Substitutions in a minibinder against VSTM5

The target is the Ig-like C2-type domain of human V-set and transmembrane domain-containing protein 5 (VSTM5).

Target sequence: YIPQATINATVKEDILLSVEYSCHGVPTIEWTYSSNWGTQKIVEWKPGTQANISQSHKDRVCTFDNGSIQLFSVGVRDSGYYVITVTERLGSSQFGTIVLHVS

Starting binder: QQRAPLRRPRPVRSSDGRAELAAAIFPVDPDRPLLFLKLRRGDESESFLIEAESPDRAVFDGQEIDLRPGSRFTLTVRGYRFEVVRQ

The predicted pose of the binder on its target:
């Protein structure tokens, strides 16, 4: 589940997008970001391996083995919707969303 | 501040069997919920995020989506045709 589905942050704050999930085996985890500029993948990885971070968020994101990510030094332009996708080896997926408001 | 469960929608196969579609509705704004679509085709996937026009209706690529529980509709995503039942 998503412990905090709405996050209110101030500019330059570091924030944690937290998730708790369970599945069989090692999943692929993806975070997708959507705002007024459109939708884009932030990061994709399997826990225990190196994450594939998009160029737009390079050096601004770190990942945790539990599927959570931290965004560093957020700005107003980071406001929007963040969707986690947890995909099991057999193709079954779980989805969650977080709304981030930065002011 | 609101806790939310992860959604586990059952994916639907396209009519030609070559793609799968998973869909989830997030009640981020009850008047305009968020519809998330994930198209999977082999090892490739693509995600779409749509703000609904009302609690009952969204539009994707000019196609009307009935968000009411139990509705049935056809949806084309990237050329793949799906028969969808809203749970």
């Amino acid at each position: 589940y998503i412990p905090q589905a709405t996050i209110n942050a101030t500019v330059k704050e570091d924030i944690l997008l937290s998730v708790e999930y369970s599945c069989h085996g090692v999943p692929t985890i993806e975070w997708t970001y959507s705002s007024n500029w459109g939708t884009q993948k932030i990061v994709e990885w399997k826990p225990g391996t190196q994450a594939n971070i998009s160029q737009s968020h390079k050096d601004r994101v770190c990942t945790f083995d539990n599927g959570s990510i931290q965004l560093f030094s957020v700005g107003v332009r980071d406001s929007g919707y963040y969707v986690i996708t947890v995909t099991e080896r057999l193709g079954s997926s779980q989805f969650g969303t977080i709304v981030l408001h930065v002011s | 501040q609101q806790r939310a469960p992860l959604r586990r929608p059952r994916p639907v196969r396209s009519s030609d069997g070559r793609a799968e579609l998973a869909a989830a509705i997030f009640p981020v704004d009850p008047d305009r919920p968020l519809l998330f679509l994930k198209l999977r085709r082999g090892d490739e996937s693509e995600s779409f995020l749509i703000e609904a026009e009302s609690p009952d209706r969204a539009v994707f690529d000019g196609q009307e989506i009935d968000l009411r529980p139990g509705s049935r509709f056809t949806l084309t995503v990237r050329g793949y045709r799906f028969e969808v039942v809203r749970q």

Every structure and outcome here comes from computational prediction rather than measurement.

Round 1. R3L+A4G+L34Y+F36Y alters binder residues that touch target Pro3, Ile2, Tyr81 and the Val83/Phe95 pair, respectively. Computed binding is much weaker, and the starting design remains the current lead. No reliable binding arrangement emerges. Added hydroxyls may suit the nonpolar contacts poorly, but no substitution can be singled out.

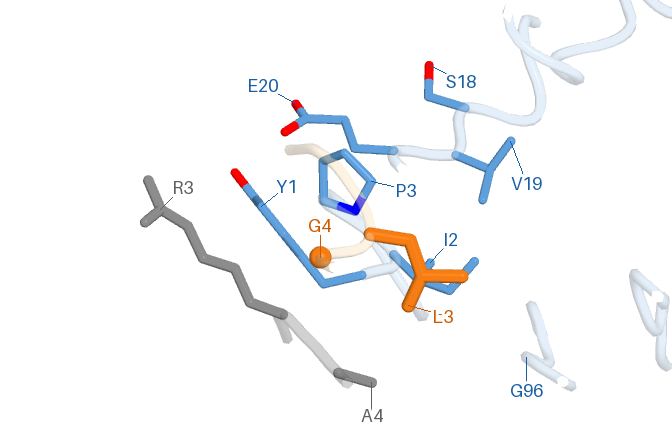
R3L and A4G overlaid on the earlier pose near target Ile2 and Pro3, with old side chains gray, new ones orange and target residues blue. Only one of the repeated predictions is pictured each time, with dashes for its possible hydrogen bonds; only those that persist from model to model count as bonds in the text.

Round 2. In A4P+A22S+F26K+R40Y, binder Ala4 starts with a backbone hydrogen bond to target Ile2, Ala22 and Phe26 contact target Phe95, and Arg40 grazes target Thr87. The variant is predicted to fall far below the current lead. Its placement is uncertain; proline's missing amide hydrogen and lysine's charge are both plausible liabilities.

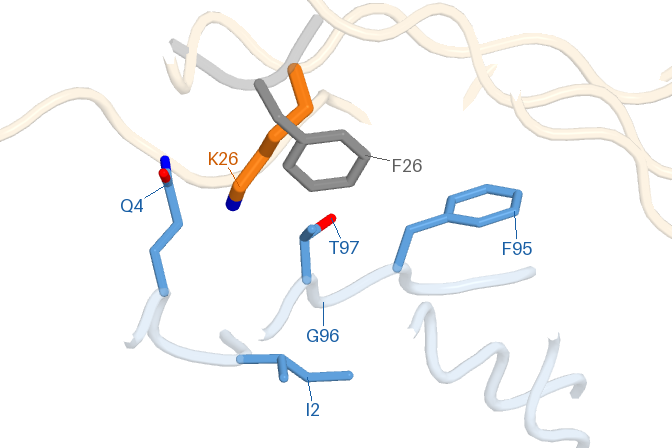
F26K beside target Phe95, Gly96 and Thr97.

Round 3. R3M+F36N+S45D+S47F replaces binder Arg3, against target Pro3; Phe36, against target Val83 and Phe95; and two serines skirting target Glu30. Predicted binding worsens sharply. The model finds no dependable complex, perhaps because asparagine removes nonpolar surface or aspartate repels Glu30.

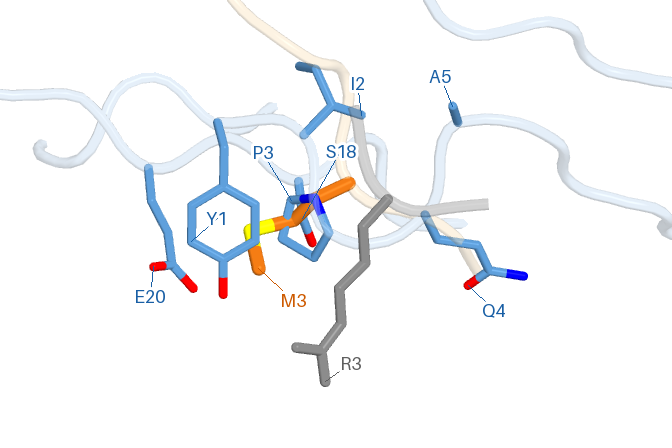
R3M overlaid on the earlier pose near target Ile2, Pro3 and Gln4.

Round 4. R3V+P9Q+A24P+P69R changes binder Arg3, which touches target Pro3, and Pro9, which touches target Phe95; the other two make no lasting contact. The binder is now expected to bind more readily and becomes the current lead. Its pose shifts, giving up backbone bonds to target Ala5 and Ile2. Val3 meets target Val19, Pro24 meets target Ile2 and Phe95, and Gln9 forms a backbone hydrogen bond with target Ser93. Unlike proline, glutamine has an amide hydrogen, which may extend strand pairing, although its contribution is not isolated.

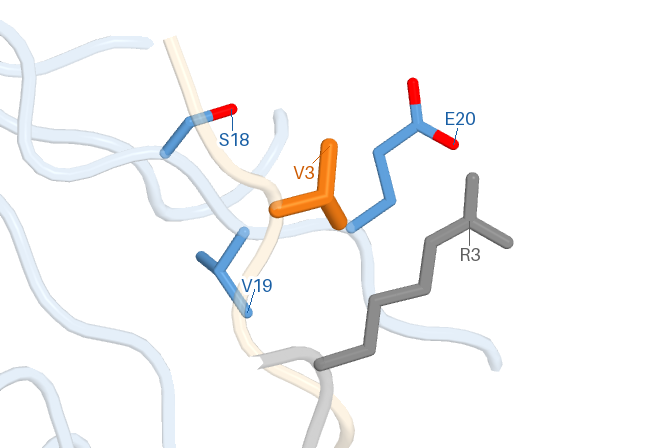
R3V near target Ser18, Val19 and Glu20, with the old binder overlaid on the new pose.

Round 5. A22Y+V28P replaces binder Ala22, against target Phe95, and Val28, against target Gln4, Tyr81 and Val99. The calculation gives weaker binding, so the current lead stands. Tyr22 adds hydrogen bonds to target Gly91 and Ser93, but Pro28 retains only Tyr81. The lost packing may outweigh the polar gains.

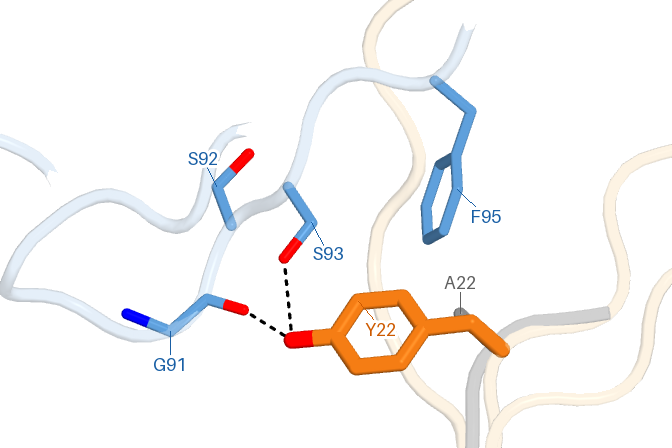
A22Y beside target Gly91, Ser93 and Phe95.

Round 6. P5H+A22N concerns binder Pro5, in contact with target Pro3, and Ala22, in contact with target Phe95. The variant outperforms the current lead in the prediction and replaces it. Asn22 still rests against Phe95, while His5 only brushes target Phe95 and Gly96. These contacts do not explain the gain.

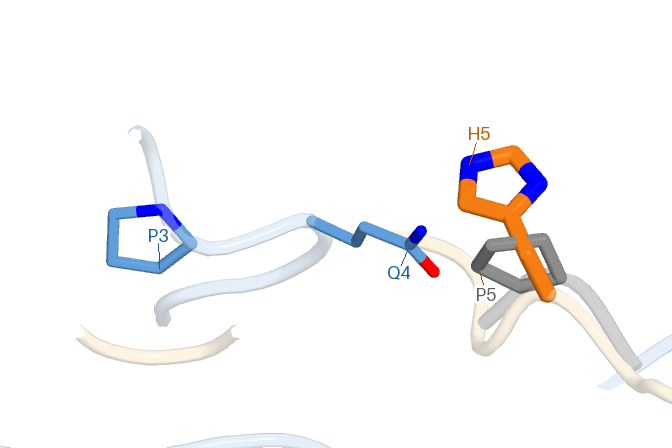
P5H near target Pro3 and Gln4.

Round 7. A4G+F26E alters binder Ala4, now backbone-bonded to target Ser18 and touching Val19 and Ile98, and binder Phe26, which covers target Val83 and Phe95 through Thr97. Modelled binding deteriorates greatly, and the pair is dropped. No trustworthy pose remains. Glycine may loosen the loop, and a carboxylate is probably a poor match for the largely nonpolar patch under Phe26.

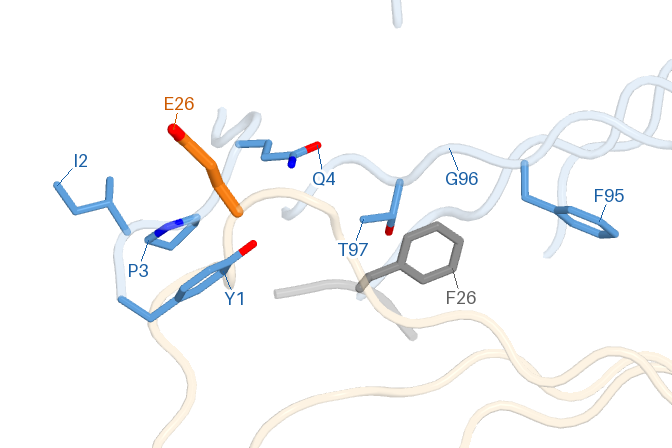
F26E overlaid on the earlier pose near target Phe95, Gly96 and Thr97.

Round 8. F26I+P27V+P30A+F48S changes binder Phe26 again, along with Pro27, against target Tyr1; Pro30, without steady contact; and Phe48, at the fringe of target Thr39. The binder is predicted to engage less readily and is set aside. Val27 keeps Tyr1, but Ile26 reaches only target Ile2 and Thr97. Binder Val28 also loses target Val99, and binder Glu51 its hydrogen bond to target Tyr81. A branched side chain seems unable to span what the ring covers.

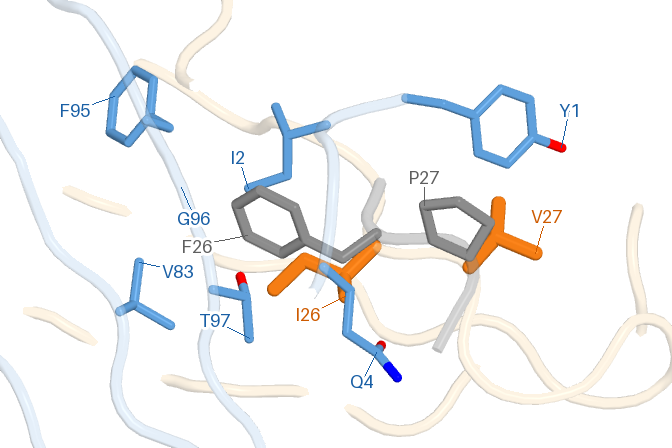
F26I and P27V near target Tyr1, Ile2, Phe95 and Thr97.

Round 9. V3S+F26T replaces binder Val3, lying against target Ser18 and Val19, and Phe26, over the patch around target Phe95. Computed binding is far weaker than for the current lead. The complex is too uncertain to read contacts from, but both substitutions plausibly remove useful nonpolar surface.

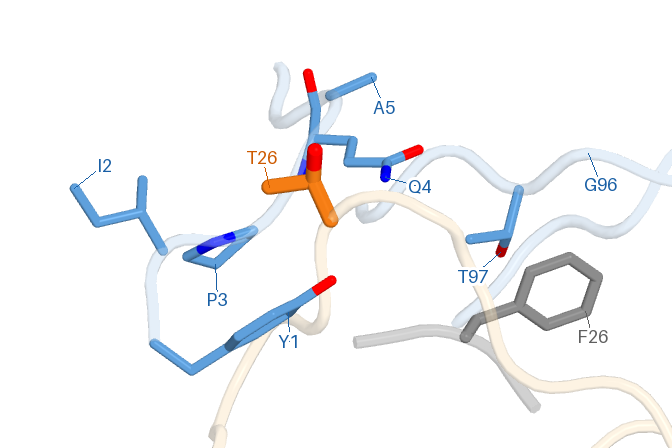
F26T overlaid on the earlier pose near target Ile2, Gly96 and Thr97.

Round 10. A4S+R7Y+L34Q+F36L involves binder Ala4 and Arg7, backbone-bonded to target Ser18 and Phe95; Leu34, against target Tyr81; and Phe36, against target Thr32, Val83 and Phe95. By prediction, the variant badly underperforms the current lead. Tyr7 preserves its backbone bond and Gln34 hydrogen-bonds to Tyr81, but Ser4 disengages and Leu36 keeps only Val83. Those losses are the likelier causes.

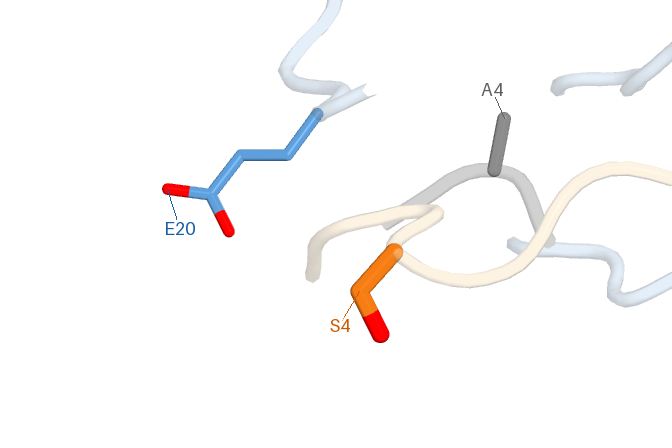
A4S near target Glu20, with the old binder overlaid on the new pose.

Round 11. A4M+H5N+P24M+P27I changes binder Ala4, on target Ser18, Val19 and Ile98; His5, grazing target Phe95 and Gly96; Pro24, on target Phe95; and Pro27, on target Tyr1. Predicted binding drops steeply, leaving the current lead in place. Met4, Met24 and Ile27 all add contacts, yet binder Phe26 loses Phe95 and Gly96. Extra bulk or the removal of two prolines may displace that ring.

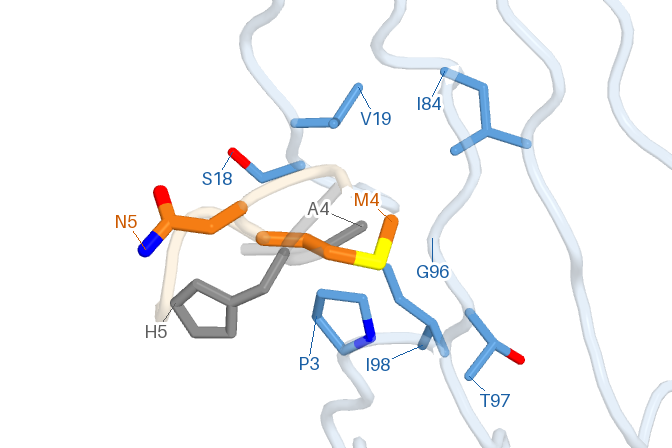
A4M and H5N near target Ser18, Val19, Gly96 and Ile98.

Round 12. In Q1Y+R7Q+F36I+E51R, binder Gln1 initially skims target Leu16 and Ser18, Arg7 pairs with the backbone of target Phe95, Phe36 contacts target Thr32, Val83 and Phe95, and Glu51 hydrogen-bonds to target Tyr81. The variant is expected to bind much less readily and is discarded. Gln7 keeps the backbone pairing, but Ile36 holds only Val83 and Arg51 leaves Tyr81. As with leucine, an aliphatic residue at 36 appears to cover too little, though the lost hydrogen bond may also matter.

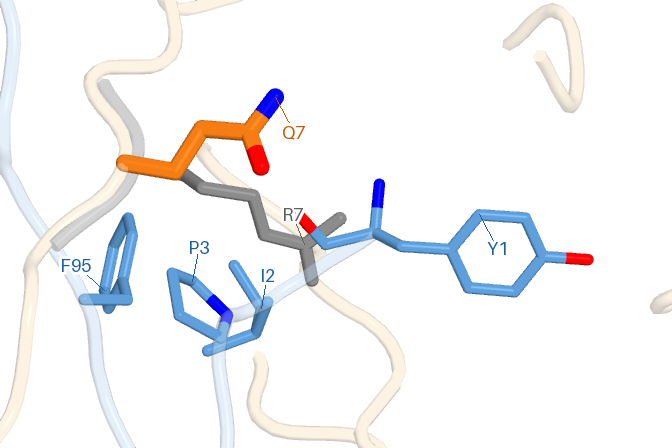
R7Q near target Ile2, Pro3 and Phe95.

Round 13. A23L+R86M replaces two binder residues with no persistent target contact. Computed binding is tighter, making this the current lead. Neither new side chain engages the target, although binder Arg8 gains a hydrogen bond to the backbone of target Ser22. Any benefit is presumably indirect.

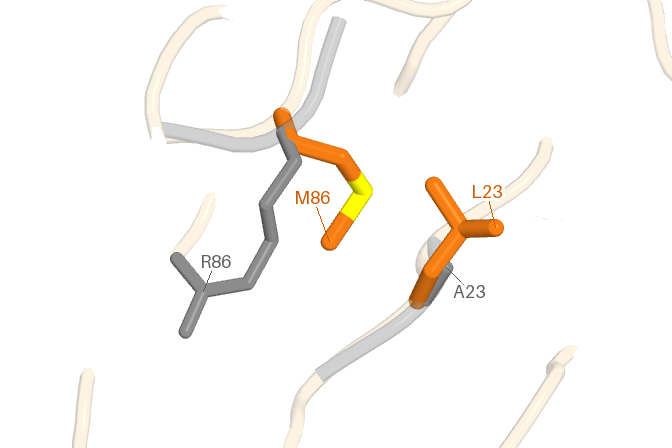
R86M and A23L, with no target residue near enough to be drawn.

Round 14. A4P+L6Y+F26L+S45M alters binder Ala4, bonded to target Ser18; Leu6, among target Val19, Tyr21, Gln94 and Phe95; Phe26, also on Phe95; and Ser45, just reaching target Glu30. The prediction places the variant far behind the current lead. No credible pose is found. Proline could disrupt backbone pairing, tyrosine could crowd the Leu6 site, and leucine could underfill the Phe26 site.

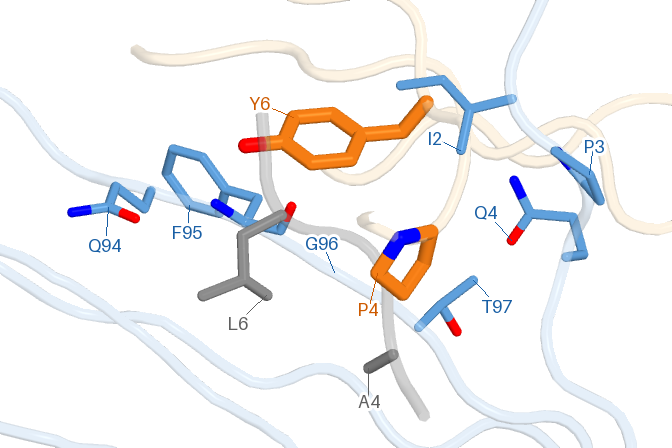
L6Y and A4P overlaid on the earlier pose near target Pro3, Gln94 and Phe95.

Round 15. L6I+V28A changes binder Leu6, in that same cluster, and Val28, against target Gln4, Tyr81 and Val99. Modelled binding worsens greatly, and neither substitution is kept. Ile6 retains leucine's partners, but Ala28 touches only Tyr81; binder Phe26 also loses target Phe95, and binder Arg8 its bond to target Ser22. The echo of round 5 suggests that valine's reach matters, though altered branching at 6 may contribute.

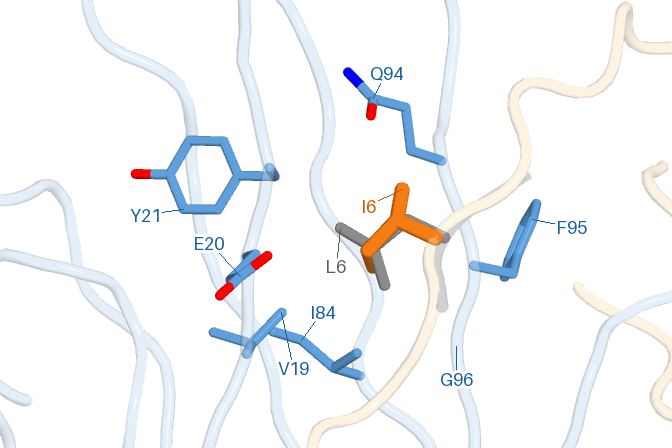
L6I among target Val19, Tyr21, Gln94 and Phe95.

Round 16. V3R+R81T replaces binder Val3, against target Ser18 and Val19, and binder Arg81, which has no stable contact. The variant is expected to bind about as before, so the current lead stays. Arg3 adds a hydrogen bond to Ser18 and a salt bridge to target Glu20. The cost of desolvating these groups may offset their attraction.

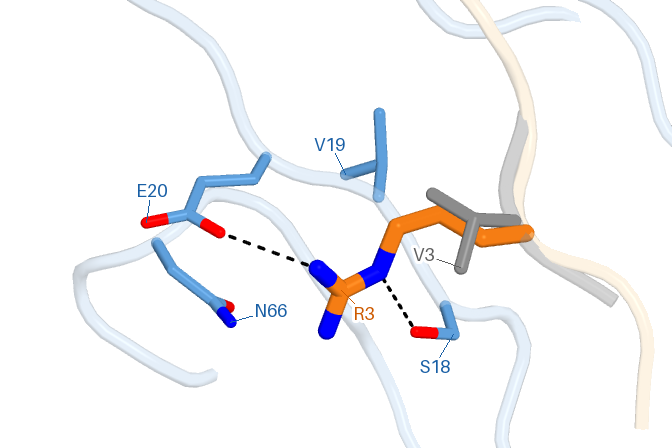
V3R beside target Ser18, Val19 and Glu20.

Round 17. R10K+P24E changes binder Arg10, which glances off target Ser92, and Pro24, which lies on target Phe95. Computed binding is much weaker, and the pair is rejected. The binder has no well-defined placement. Since lysine preserves the charge at 10, a carboxylate beside Phe95 is the stronger suspect.

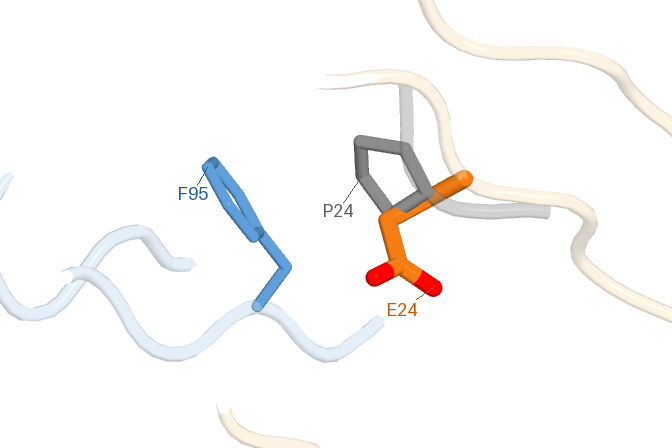
P24E beside target Phe95.

Round 18. V3R+R7T+I25L+V85E alters binder Val3, on target Ser18 and Val19; Arg7, touching target Ile2 and backbone-bonded to Phe95; and two residues without steady contacts. The variant is predicted to outperform the current lead and succeeds it. Arg3 again forms a salt bridge with target Glu20, and Thr7 keeps the backbone bond. Because V3R brought no net gain in round 16, the bridge alone is a doubtful explanation; threonine's preference for strands may help.

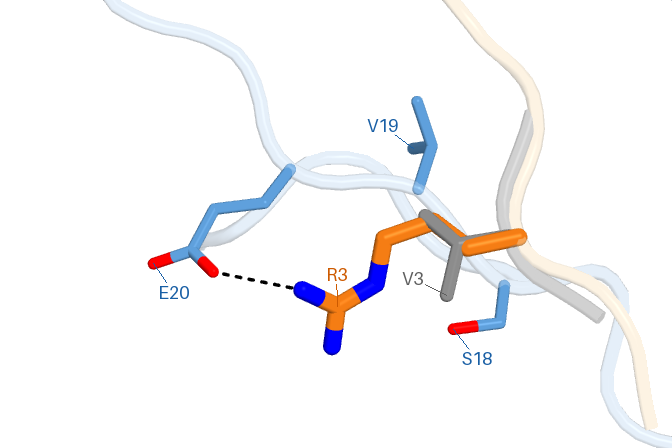
V3R near target Ser18, Val19 and Glu20.

The round 18 design is the best overall, with a confidently modelled interface and far better predicted binding than the start. It carries P5H+R7T+P9Q+A22N+A23L+A24P+I25L+P69R+V85E+R86M, with position 3 back to arginine.

Final binder: QQRAHLTRQRPVRSSDGRAELNLPLFPVDPDRPLLFLKLRRGDESESFLIEAESPDRAVFDGQEIDLRRGSRFTLTVRGYRFEVEMQ

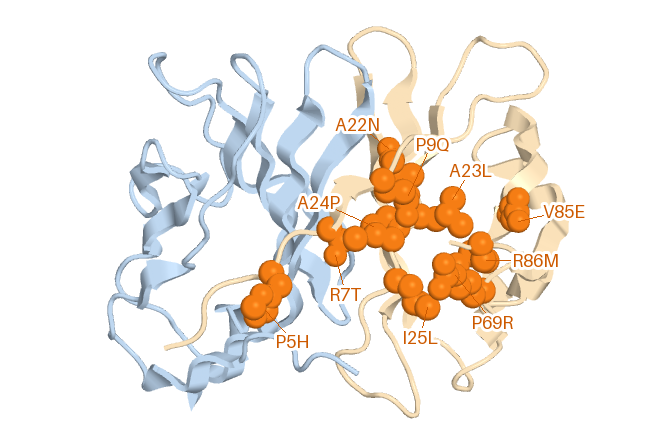
The final complex, with the target pale blue, the binder pale orange and side chains that differ from the start as orange spheres.

The predictions favor a binder that surrounds target Phe95 with nonpolar surface and pairs with the neighboring backbone. Binder positions 7 and 9 hydrogen-bond to the main chain of target Phe95 and Ser93. Position 7 keeps its bond with varied side chains, while position 9 makes its bond as glutamine, not proline. Small Ala4 pairs with target Ser18, and Leu6 sits among target Val19, Tyr21, Gln94 and Phe95.

Phenylalanine is favored at binder positions 26 and 36, each spanning target Val83 and Phe95, with Pro24 alongside and Val28 reaching target Val99. Binder Leu34 and Leu49 flank target Tyr81, to which binder Glu51 hydrogen-bonds. Binder Arg3, Arg8 and Lys38 complement target Glu20, Glu88 and Glu30, though valine serves about as well at 3.

The predictions disfavor replacing either phenylalanine, changing Ala4, Leu6 or Val28, placing a carboxylate against Phe95, and adding peripheral contacts at the expense of central packing. Since substitutions always came in groups, these preferences are inferences, firmest where losses recur at positions 4, 26 and 36.